# Mutating a minibinder against a hydrolase

The target was a hydrolase, with this sequence: MVDDENTRFGLPRGATGFYRPKEGPLPETDLRTFRGALYAAARAAGGTVGQVESQAYPRTFHTASVVDATGERIILCHAYHPWIAFAQERRDWYSEEFVAPPPWADTFTHAGFVVLDPQRLTTPLSDLDTSVLTQGEWRQIRFYGIASLGGVIFNAWD

The starting binder had this sequence: MDPIEMEFLKKFREVAKAFDKLLRLAREAKSPEDKEAVRRLLREEFAAFLRAYDEIMAQAEDPEVRARIERKYLRVVREHNRIMAKYFGEEDAQ

Computed backbone of the complex, before any changes:
Amino acid sequence: MVDDENTRFGLPRGATGFYRPKEGPLPETDLRTFRGALYAAARAAGGTVGQVESQAYPRTFHTASVVDATGERIILCHAYHPWIAFAQERRDWYSEEFVAPPPWADTFTHAGFVVLDPQRLTTPLSDLDTSVLTQGEWRQIRFYGIASLGGVIFNAWD
Amino acid sequence: MDPIEMEFLKKFREVAKAFDKLLRLAREAKSPEDKEAVRRLLREEFAAFLRAYDEIMAQAEDPEVRARIERKYLRVVREHNRIMAKYFGEEDAQ
């Protein structure tokens, strides 16, 4: 997904975690690579890695944290695309509450991930190319009141 | 979708919105008075949700519908307990 003033951002296949059976299962983000980047981030932060929770239904993401002198920062790693976001708290029904990447977030970029900041994550759905979304996905979007990119890609729709 | 499940999902959405608001207020509370007010509102919202859940489950007959409702119910219980523990020092009542 590339930001271009002349084109809308397009949601790729699997952005919501949904796939049609005929298309086959989604390729999974390499959890080993994520863990490696996570430990590098902890070293850069002068802190430690907290609990790592692998993706599980109905979430689209893995959850981890780094604890440093300033506190705990929650890291979301999309299970199907190399997207990283930062949140204030672990949540079972994640909302659109994202926080600015900390200075050590570059460790994820160096590992090949795309770090999404709150400005990008709050991009309204109306500004996105959503042509990939099915009727079922739109029912979930309407039900949960999802308004932006972050809520669509980091979701826990049951 | 089953009508009883739709009724539950309405209650689930309502409590989720309430918890999001109360969580923000809990983060921002500066005085013991403000913290206690948030704590009471959180408990009140949770109690109302539990009553709605009980009424709904008394009417739900389809095992698959009941299972889906219970999974979402448990998510609300966990979120309530997490907020209470983190911001008000209360352990999960088990």

All structures and changes in binding described here were computed, not measured.

## R27P and K86H

Together, R27P and K86H likely made the binder much looser than the starting design, which served as the first template. Binder Arg27, in helix 1, had formed a salt bridge with target Glu89, which Lys86 in helix 3 only grazed. The mutant could not be placed reliably on the target. Proline removes the charge and disrupts helices, so it may have contributed.

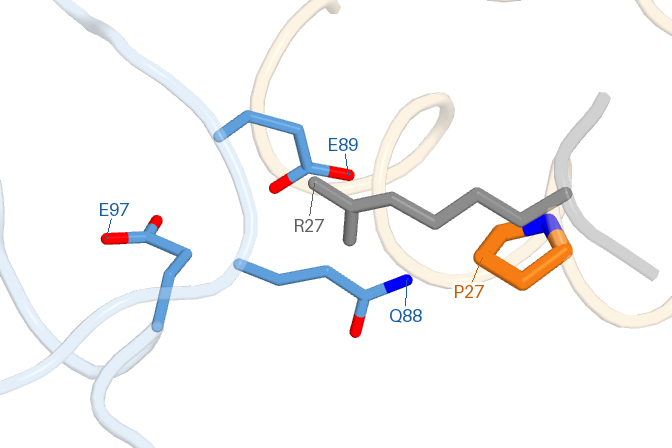
R27P near target Gln88, Glu89 and Glu97, with the old side chain gray, the new one orange and target residues blue. Dashes in these pictures mark polar contacts in a single prediction; the text counts only contacts that most of the models share.

## R71N and E79K

The calculation for R71N with E79K gave far weaker binding. Binder Arg71 had no lasting target contact, but Glu79, also in helix 3, lay against target Arg91 and Trp93 and paired with the arginine's charge. Lysine could have turned that attraction into repulsion, although no dependable complex emerged to show it.

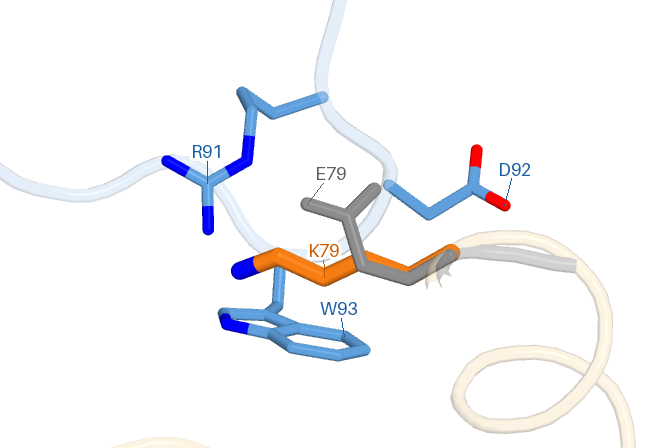
E79K, overlaid on the template's pose, with target Arg91, Asp92 and Trp93.

## F12D, A16G, R24L and R75W

The predicted grip of the mutant carrying F12D, A16G, R24L and R75W loosened sharply. In the template, Phe12 and Ala16 rested on target Tyr144 and Trp93, and Arg24 brushed target Glu97. Binder Arg75 met target Asp92 and hydrogen-bonded to the backbone of Ala156. The mutant's position was uncertain, and both the charge introduced beside an aromatic ring and the helix-weakening glycine were plausible liabilities.

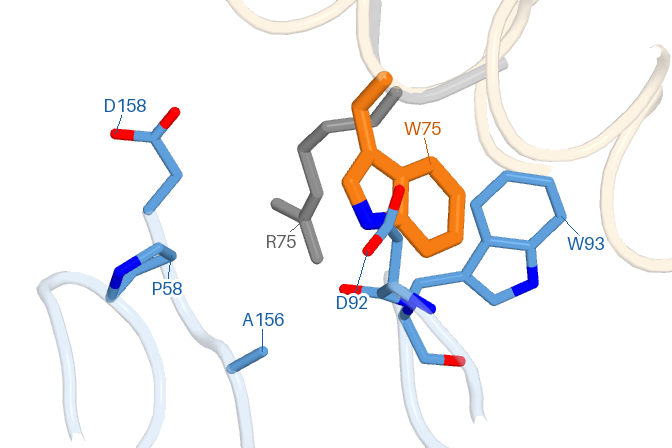
R75W, overlaid on the template's pose, among target Pro58, Asp92, Trp93, Ala156 and Asp158.

## R75F and Y87I

Bearing R75F and Y87I, the binder was predicted to bind less strongly. Phenylalanine could not reproduce the side-chain hydrogen bond from Arg75 to target Ala156, and isoleucine lacked the hydroxyl that Tyr87 offered target Glu89. With no trustworthy model of the complex, the two effects could not be separated.

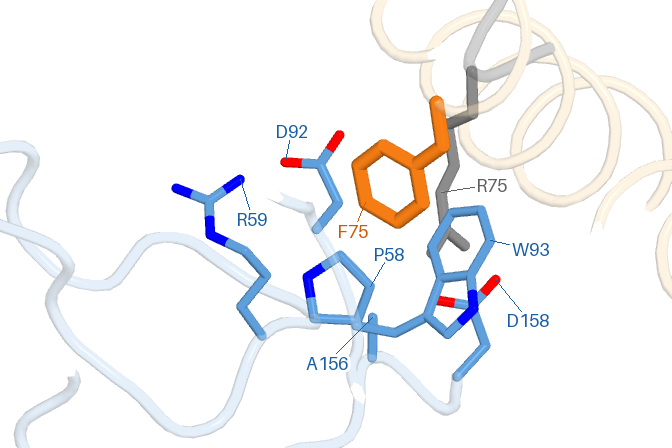
R75F with target Pro58, Arg59, Asp92, Trp93, Ala156 and Asp158.

## L9F, L23S, E79Q and Y87L

With L9F, L23S, E79Q and Y87L, computed binding worsened greatly. Binder Leu9 had rested on target Phe143, while Leu23, Glu79 and Tyr87 had engaged the target loop spanning Glu89 to Trp93. No clear binding mode was found. Losing a hydrophobic side chain, a charge and a hydroxyl together probably undermined the hold on that loop.

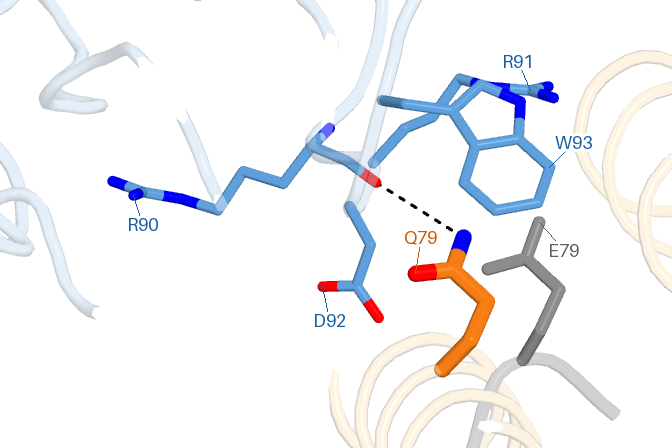
E79Q beside target Arg90, Arg91, Asp92 and Trp93.

## L9F, R78H, R82H and K86Y

Given L9F, R78H, R82H and K86Y, the binder was expected to bind far worse. Besides changing the contact with target Phe143, this set removed positive charges along helix 3. Binder Arg78 had formed a salt bridge with target Asp92, while Arg82 and Lys86 only skimmed the same loop. The mutant's placement was unresolved, but mostly neutral histidine seemed a poor partner for aspartate.

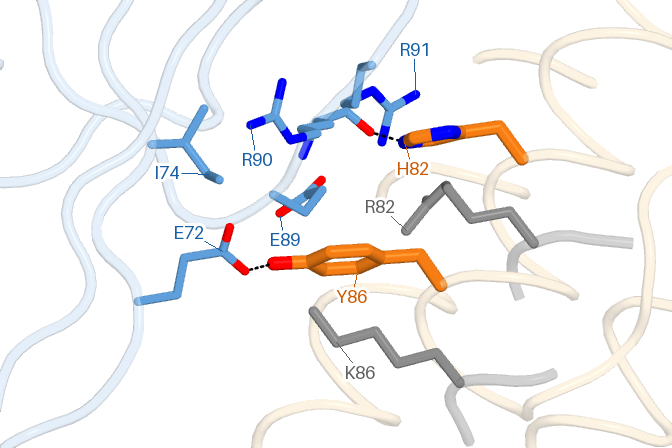
R82H and K86Y near target Glu89, Arg90 and Arg91.

## L9F and R27H

The pair L9F and R27H likely made the binder much looser than the template. Binder Leu9 had touched target Phe143, and Arg27 had paired with target Glu89. Histidine is shorter than arginine and usually uncharged, so it probably could not maintain that salt bridge. No reliable complex was obtained, and the bulkier Phe9, never tested alone, could also have been responsible.

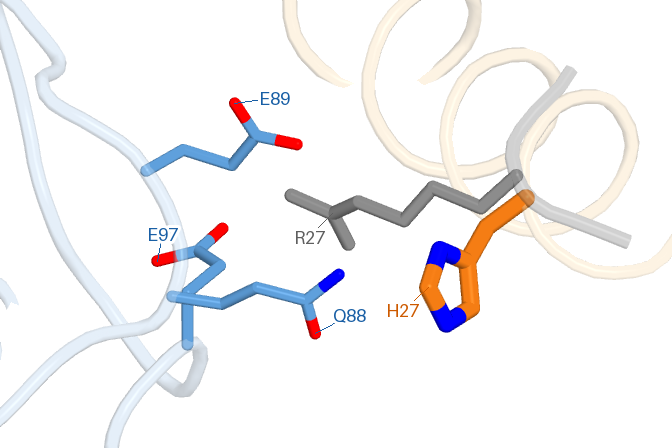
R27H near target Gln88, Glu89 and Glu97.

## E79M and Y87D

Much weaker binding was computed for E79M with Y87D. Methionine removed the charge that had paired binder Glu79 with target Arg91. Aspartate put a negative charge where Tyr87 had hydrogen-bonded to target Glu89. Both mutations looked electrostatically unfavorable, though the mutant's orientation was too uncertain to confirm this.

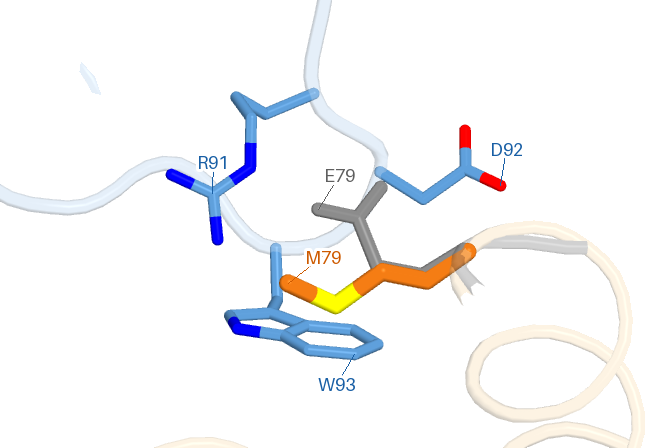
E79M, overlaid on the template's pose, with target Arg91, Asp92 and Trp93.

## F12D, F19L, D20L and K72P

With F12D, F19L, D20L and K72P, the modelled grip loosened drastically. Binder Phe19 had no steady partner, but Phe12 touched target Tyr144, and Asp20 and Lys72 formed salt bridges with target Arg91 and Asp158, respectively. The mutant found no convincing placement. It had lost the side chains behind those contacts, and proline may also have distorted helix 3.

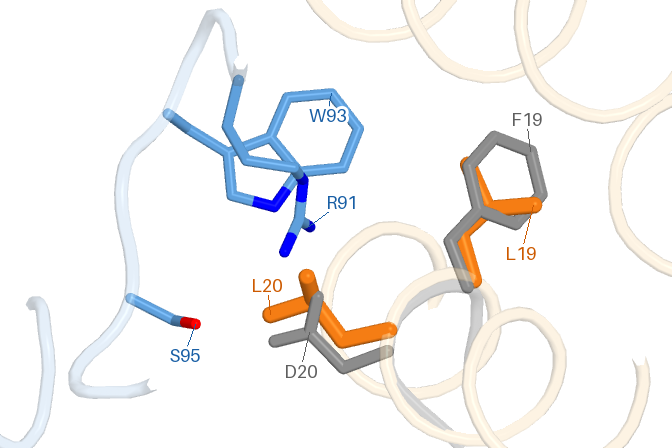
D20L and F19L, overlaid on the template's pose, near target Arg91, Trp93 and Ser95.

## K17D and R75F

Carrying K17D and R75F, the binder was predicted to bind far more strongly, and this mutant became the template. Binder position 17 made no steady target contact before or after. Phe75 lay against target Pro58, Asp92 and Ala156, and binder Lys72 took over the hydrogen bond to the Ala156 backbone. Binder Arg68 and Arg71 gained contact with target Asp158 and Tyr57, respectively, while Glu79 lost its close fit against target Arg91 and Trp93.

The ring may have suited the nonpolar surface of proline and alanine. However, R75F had fared worse alongside Y87I, so the gain could not be assigned to it alone.

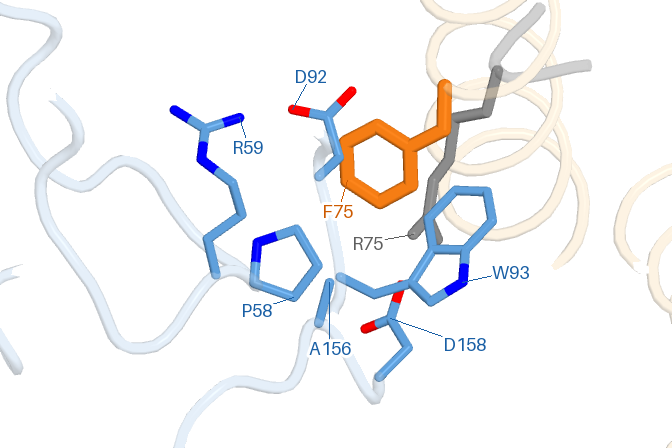
R75F among target Pro58, Arg59, Asp92, Trp93, Ala156 and Asp158.

## M6F and L9K

With M6F and L9K, computed binding improved, and both mutations entered the template. Binder Phe6 lay against target Phe143, as methionine had. Lys9 kept leucine's contact with that ring, reached target Tyr144 and hydrogen-bonded to target Gln140. Lysine plausibly suited the site because its hydrocarbon stem can lie along rings while its tip reaches a polar partner. Binder Lys10 also joined in at Phe143, though neither mutation's share of the gain was isolated.

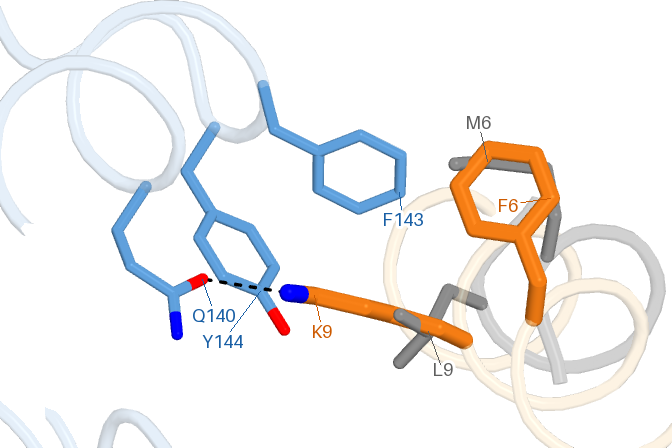
L9K and M6F beside target Gln140, Phe143 and Tyr144.

## F19Y, R24I, R68K and R78T

On receiving F19Y, R24I, R68K and R78T, the binder was expected to bind much worse. Binder Arg78 had formed salt bridges with target Glu53 and Asp92, whereas the short, neutral threonine scarcely reached Asp92. Binder Lys9 also lost target Gln140 and Tyr144. Ile24 and Lys68 settled against target Glu97 and Asp158, and Tyr19 grazed target Arg91, but these contacts apparently did not compensate.

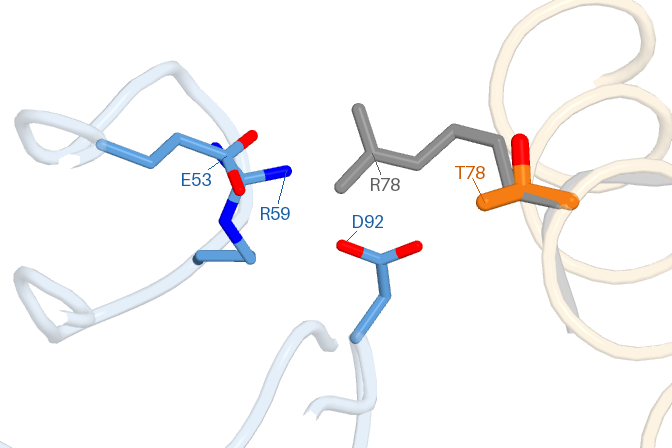
R78T with target Glu53, Arg59 and Asp92.

## L25A and Y87K

Combining L25A with Y87K likely left the binder far looser than the template. Binder Lys87 replaced tyrosine's hydrogen bond to target Glu89 with a salt bridge, and position 25 had no steady target contact in either form. However, binder Leu23 lost target Glu89 and Arg91, and Asp20 lost its hydrogen bond to target Trp93. Helix 1 may have shifted, showing how a new charge pair can accompany a poorer overall fit.

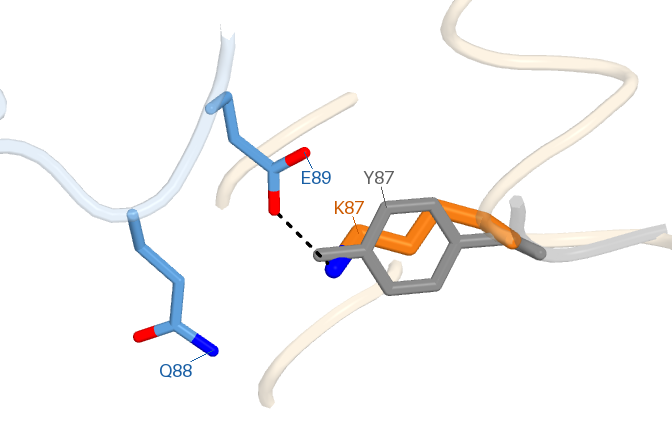
Y87K beside target Gln88 and Glu89.

## F75V and R82G

The calculation for F75V with R82G indicated weaker binding. Binder Phe75 had spanned target Pro58, Arg59, Asp92 and Ala156, whereas the smaller valine touched only Asp92 and Trp93. Gly82 gave up arginine's contact with target Arg90 and its salt bridge to Asp92, and binder Lys86 lost its bridge to target Glu89. Reduced reach at both positions was a plausible cause.

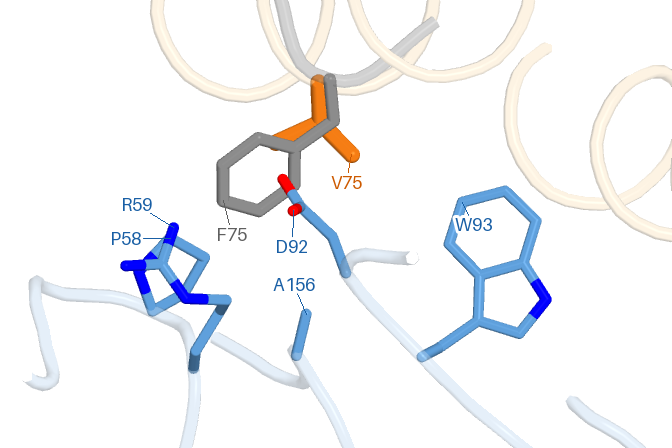
F75V among target Pro58, Arg59, Asp92, Trp93 and Ala156.

## R13Q, K72Y, R82D and K86Y

The predicted grip weakened severely with R13Q, K72Y, R82D and K86Y. Binder Arg13, Lys72 and Lys86 had hydrogen-bonded to the target backbone at Phe143, Ala156 and Gln88, respectively. Arg82 and Lys86 had paired with target Asp92 and Glu89. No dependable complex emerged, perhaps because these long donors were replaced and Asp82 faced a like charge.

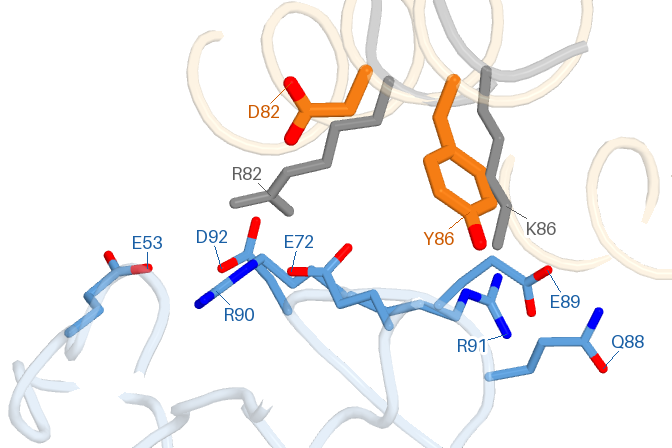
R82D and K86Y, overlaid on the template's pose, near target Glu53, Glu89, Arg90 and Asp92.

## F12E, A48G, R78A and K86A

Bearing F12E, A48G, R78A and K86A, the binder was computed to bind much less strongly, and its position was unresolved. Binder Phe12 had lain against target Trp93 and Tyr144, a setting that seemed ill suited to glutamate. The alanines could not replace the salt bridges from Arg78 to target Glu53 and Asp92, or from Lys86 to target Glu89. Ala48, in helix 2, had no steady target contact.

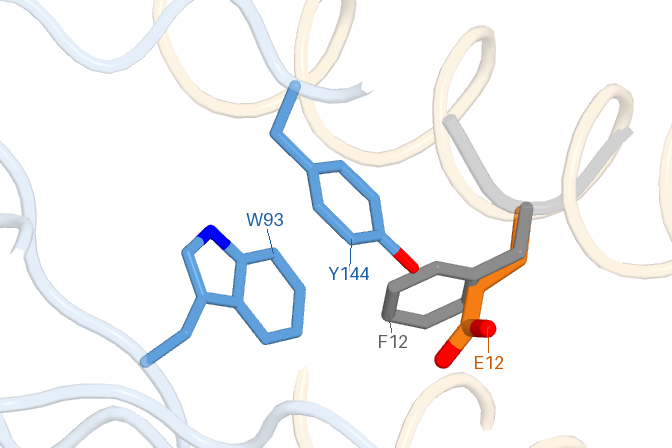
F12E, overlaid on the template's pose, with target Trp93 and Tyr144.

## D20W, R68D, R71F and R82E

Under D20W, R68D, R71F and R82E, predicted binding worsened markedly. Binder Asp20 had bonded to target Arg91 and Trp93, and Arg71 had rested on target Tyr57 and Pro58. Arg68 and Arg82 had lain near target Asp158 and Asp92, so reversing their charges may have caused repulsion. The mutant could not be placed well enough to tell.

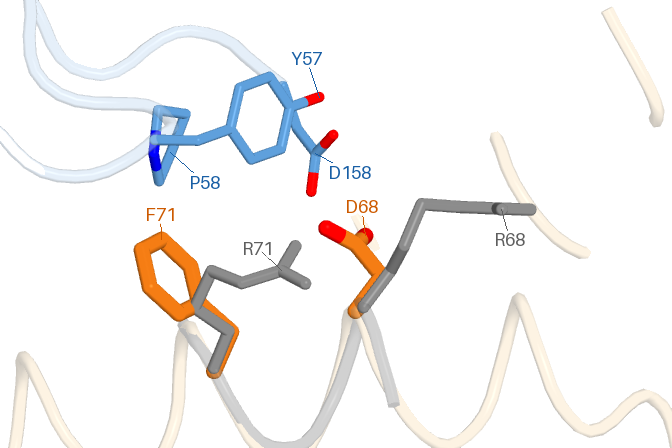
R71F and R68D, overlaid on the template's pose, near target Tyr57, Pro58 and Asp158.

## I4V, A16R, F19Y and F75R

Given I4V, A16R, F19Y and F75R, the binder was expected to bind better, and this mutant became the template. Binder positions 4 and 19 remained without steady target contacts, and Arg16 lay against target Trp93 as alanine had. The restored Arg75 kept phenylalanine's contacts with target Pro58 and Asp92, adding salt bridges to Asp92 and Asp158 and a hydrogen bond to the Ala156 backbone. Binder Glu79 gained a hydrogen bond to the target Asp92 backbone.

Arginine appeared to serve both the nonpolar and acidic parts of this site. Since position 75 had changed in opposite directions in successful mutants, always with other mutations, neither residue was shown to be inherently superior.

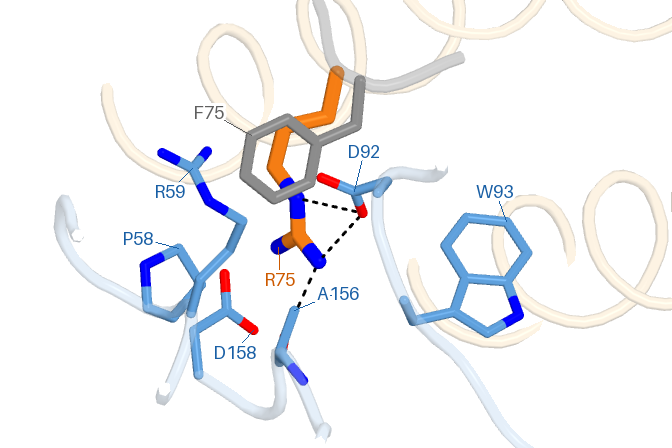
F75R among target Pro58, Arg59, Asp92, Trp93, Ala156 and Asp158.

## The final design

This last mutant was the best overall, with a confidently modelled interface and far better predicted binding than the start. It carried I4V, M6F, L9K, A16R, K17D and F19Y.

Its sequence was: MDPVEFEFKKKFREVRDAYDKLLRLAREAKSPEDKEAVRRLLREEFAAFLRAYDEIMAQAEDPEVRARIERKYLRVVREHNRIMAKYFGEEDAQ

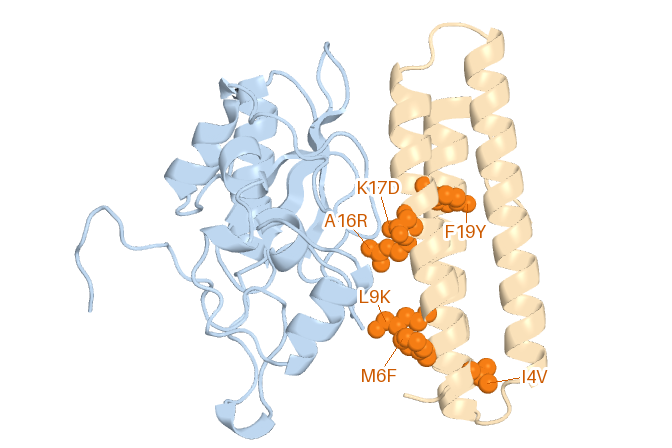
The final complex, with the target pale blue, the binder pale orange and side chains differing from the start as orange spheres.

## What the target wants from a binder

The predictions favored rings and long side chains along binder helix 1, facing the target's aromatic residues. Phe6, Lys9, Lys10 and Arg13 gathered around target Phe143, Phe12 met target Tyr144, and Arg16 covered target Trp93. Lys9 and Arg13 added hydrogen bonds to target Gln140 and the Phe143 backbone.

At the target's loops, they favored matched charges. Binder Asp20 and Glu79 paired with target Arg91, which Leu23 also touched, while binder Arg27, Lys86 and Tyr87 engaged target Glu89. Along helix 3, positive side chains at 72, 75, 78 and 82 faced the acidic target residues Asp158, Asp92 and Glu53. Position 75 also accommodated phenylalanine, suggesting that reaching target Pro58 and Ala156 was useful.

The predictions argued against acidic residues at binder position 12, replacing Asp20, Glu79 or Tyr87, stripping positive charge from 27, 78 or 82, and putting proline or glycine in the helices. Because every mutant combined mutations, these preferences remained inferences about individual positions.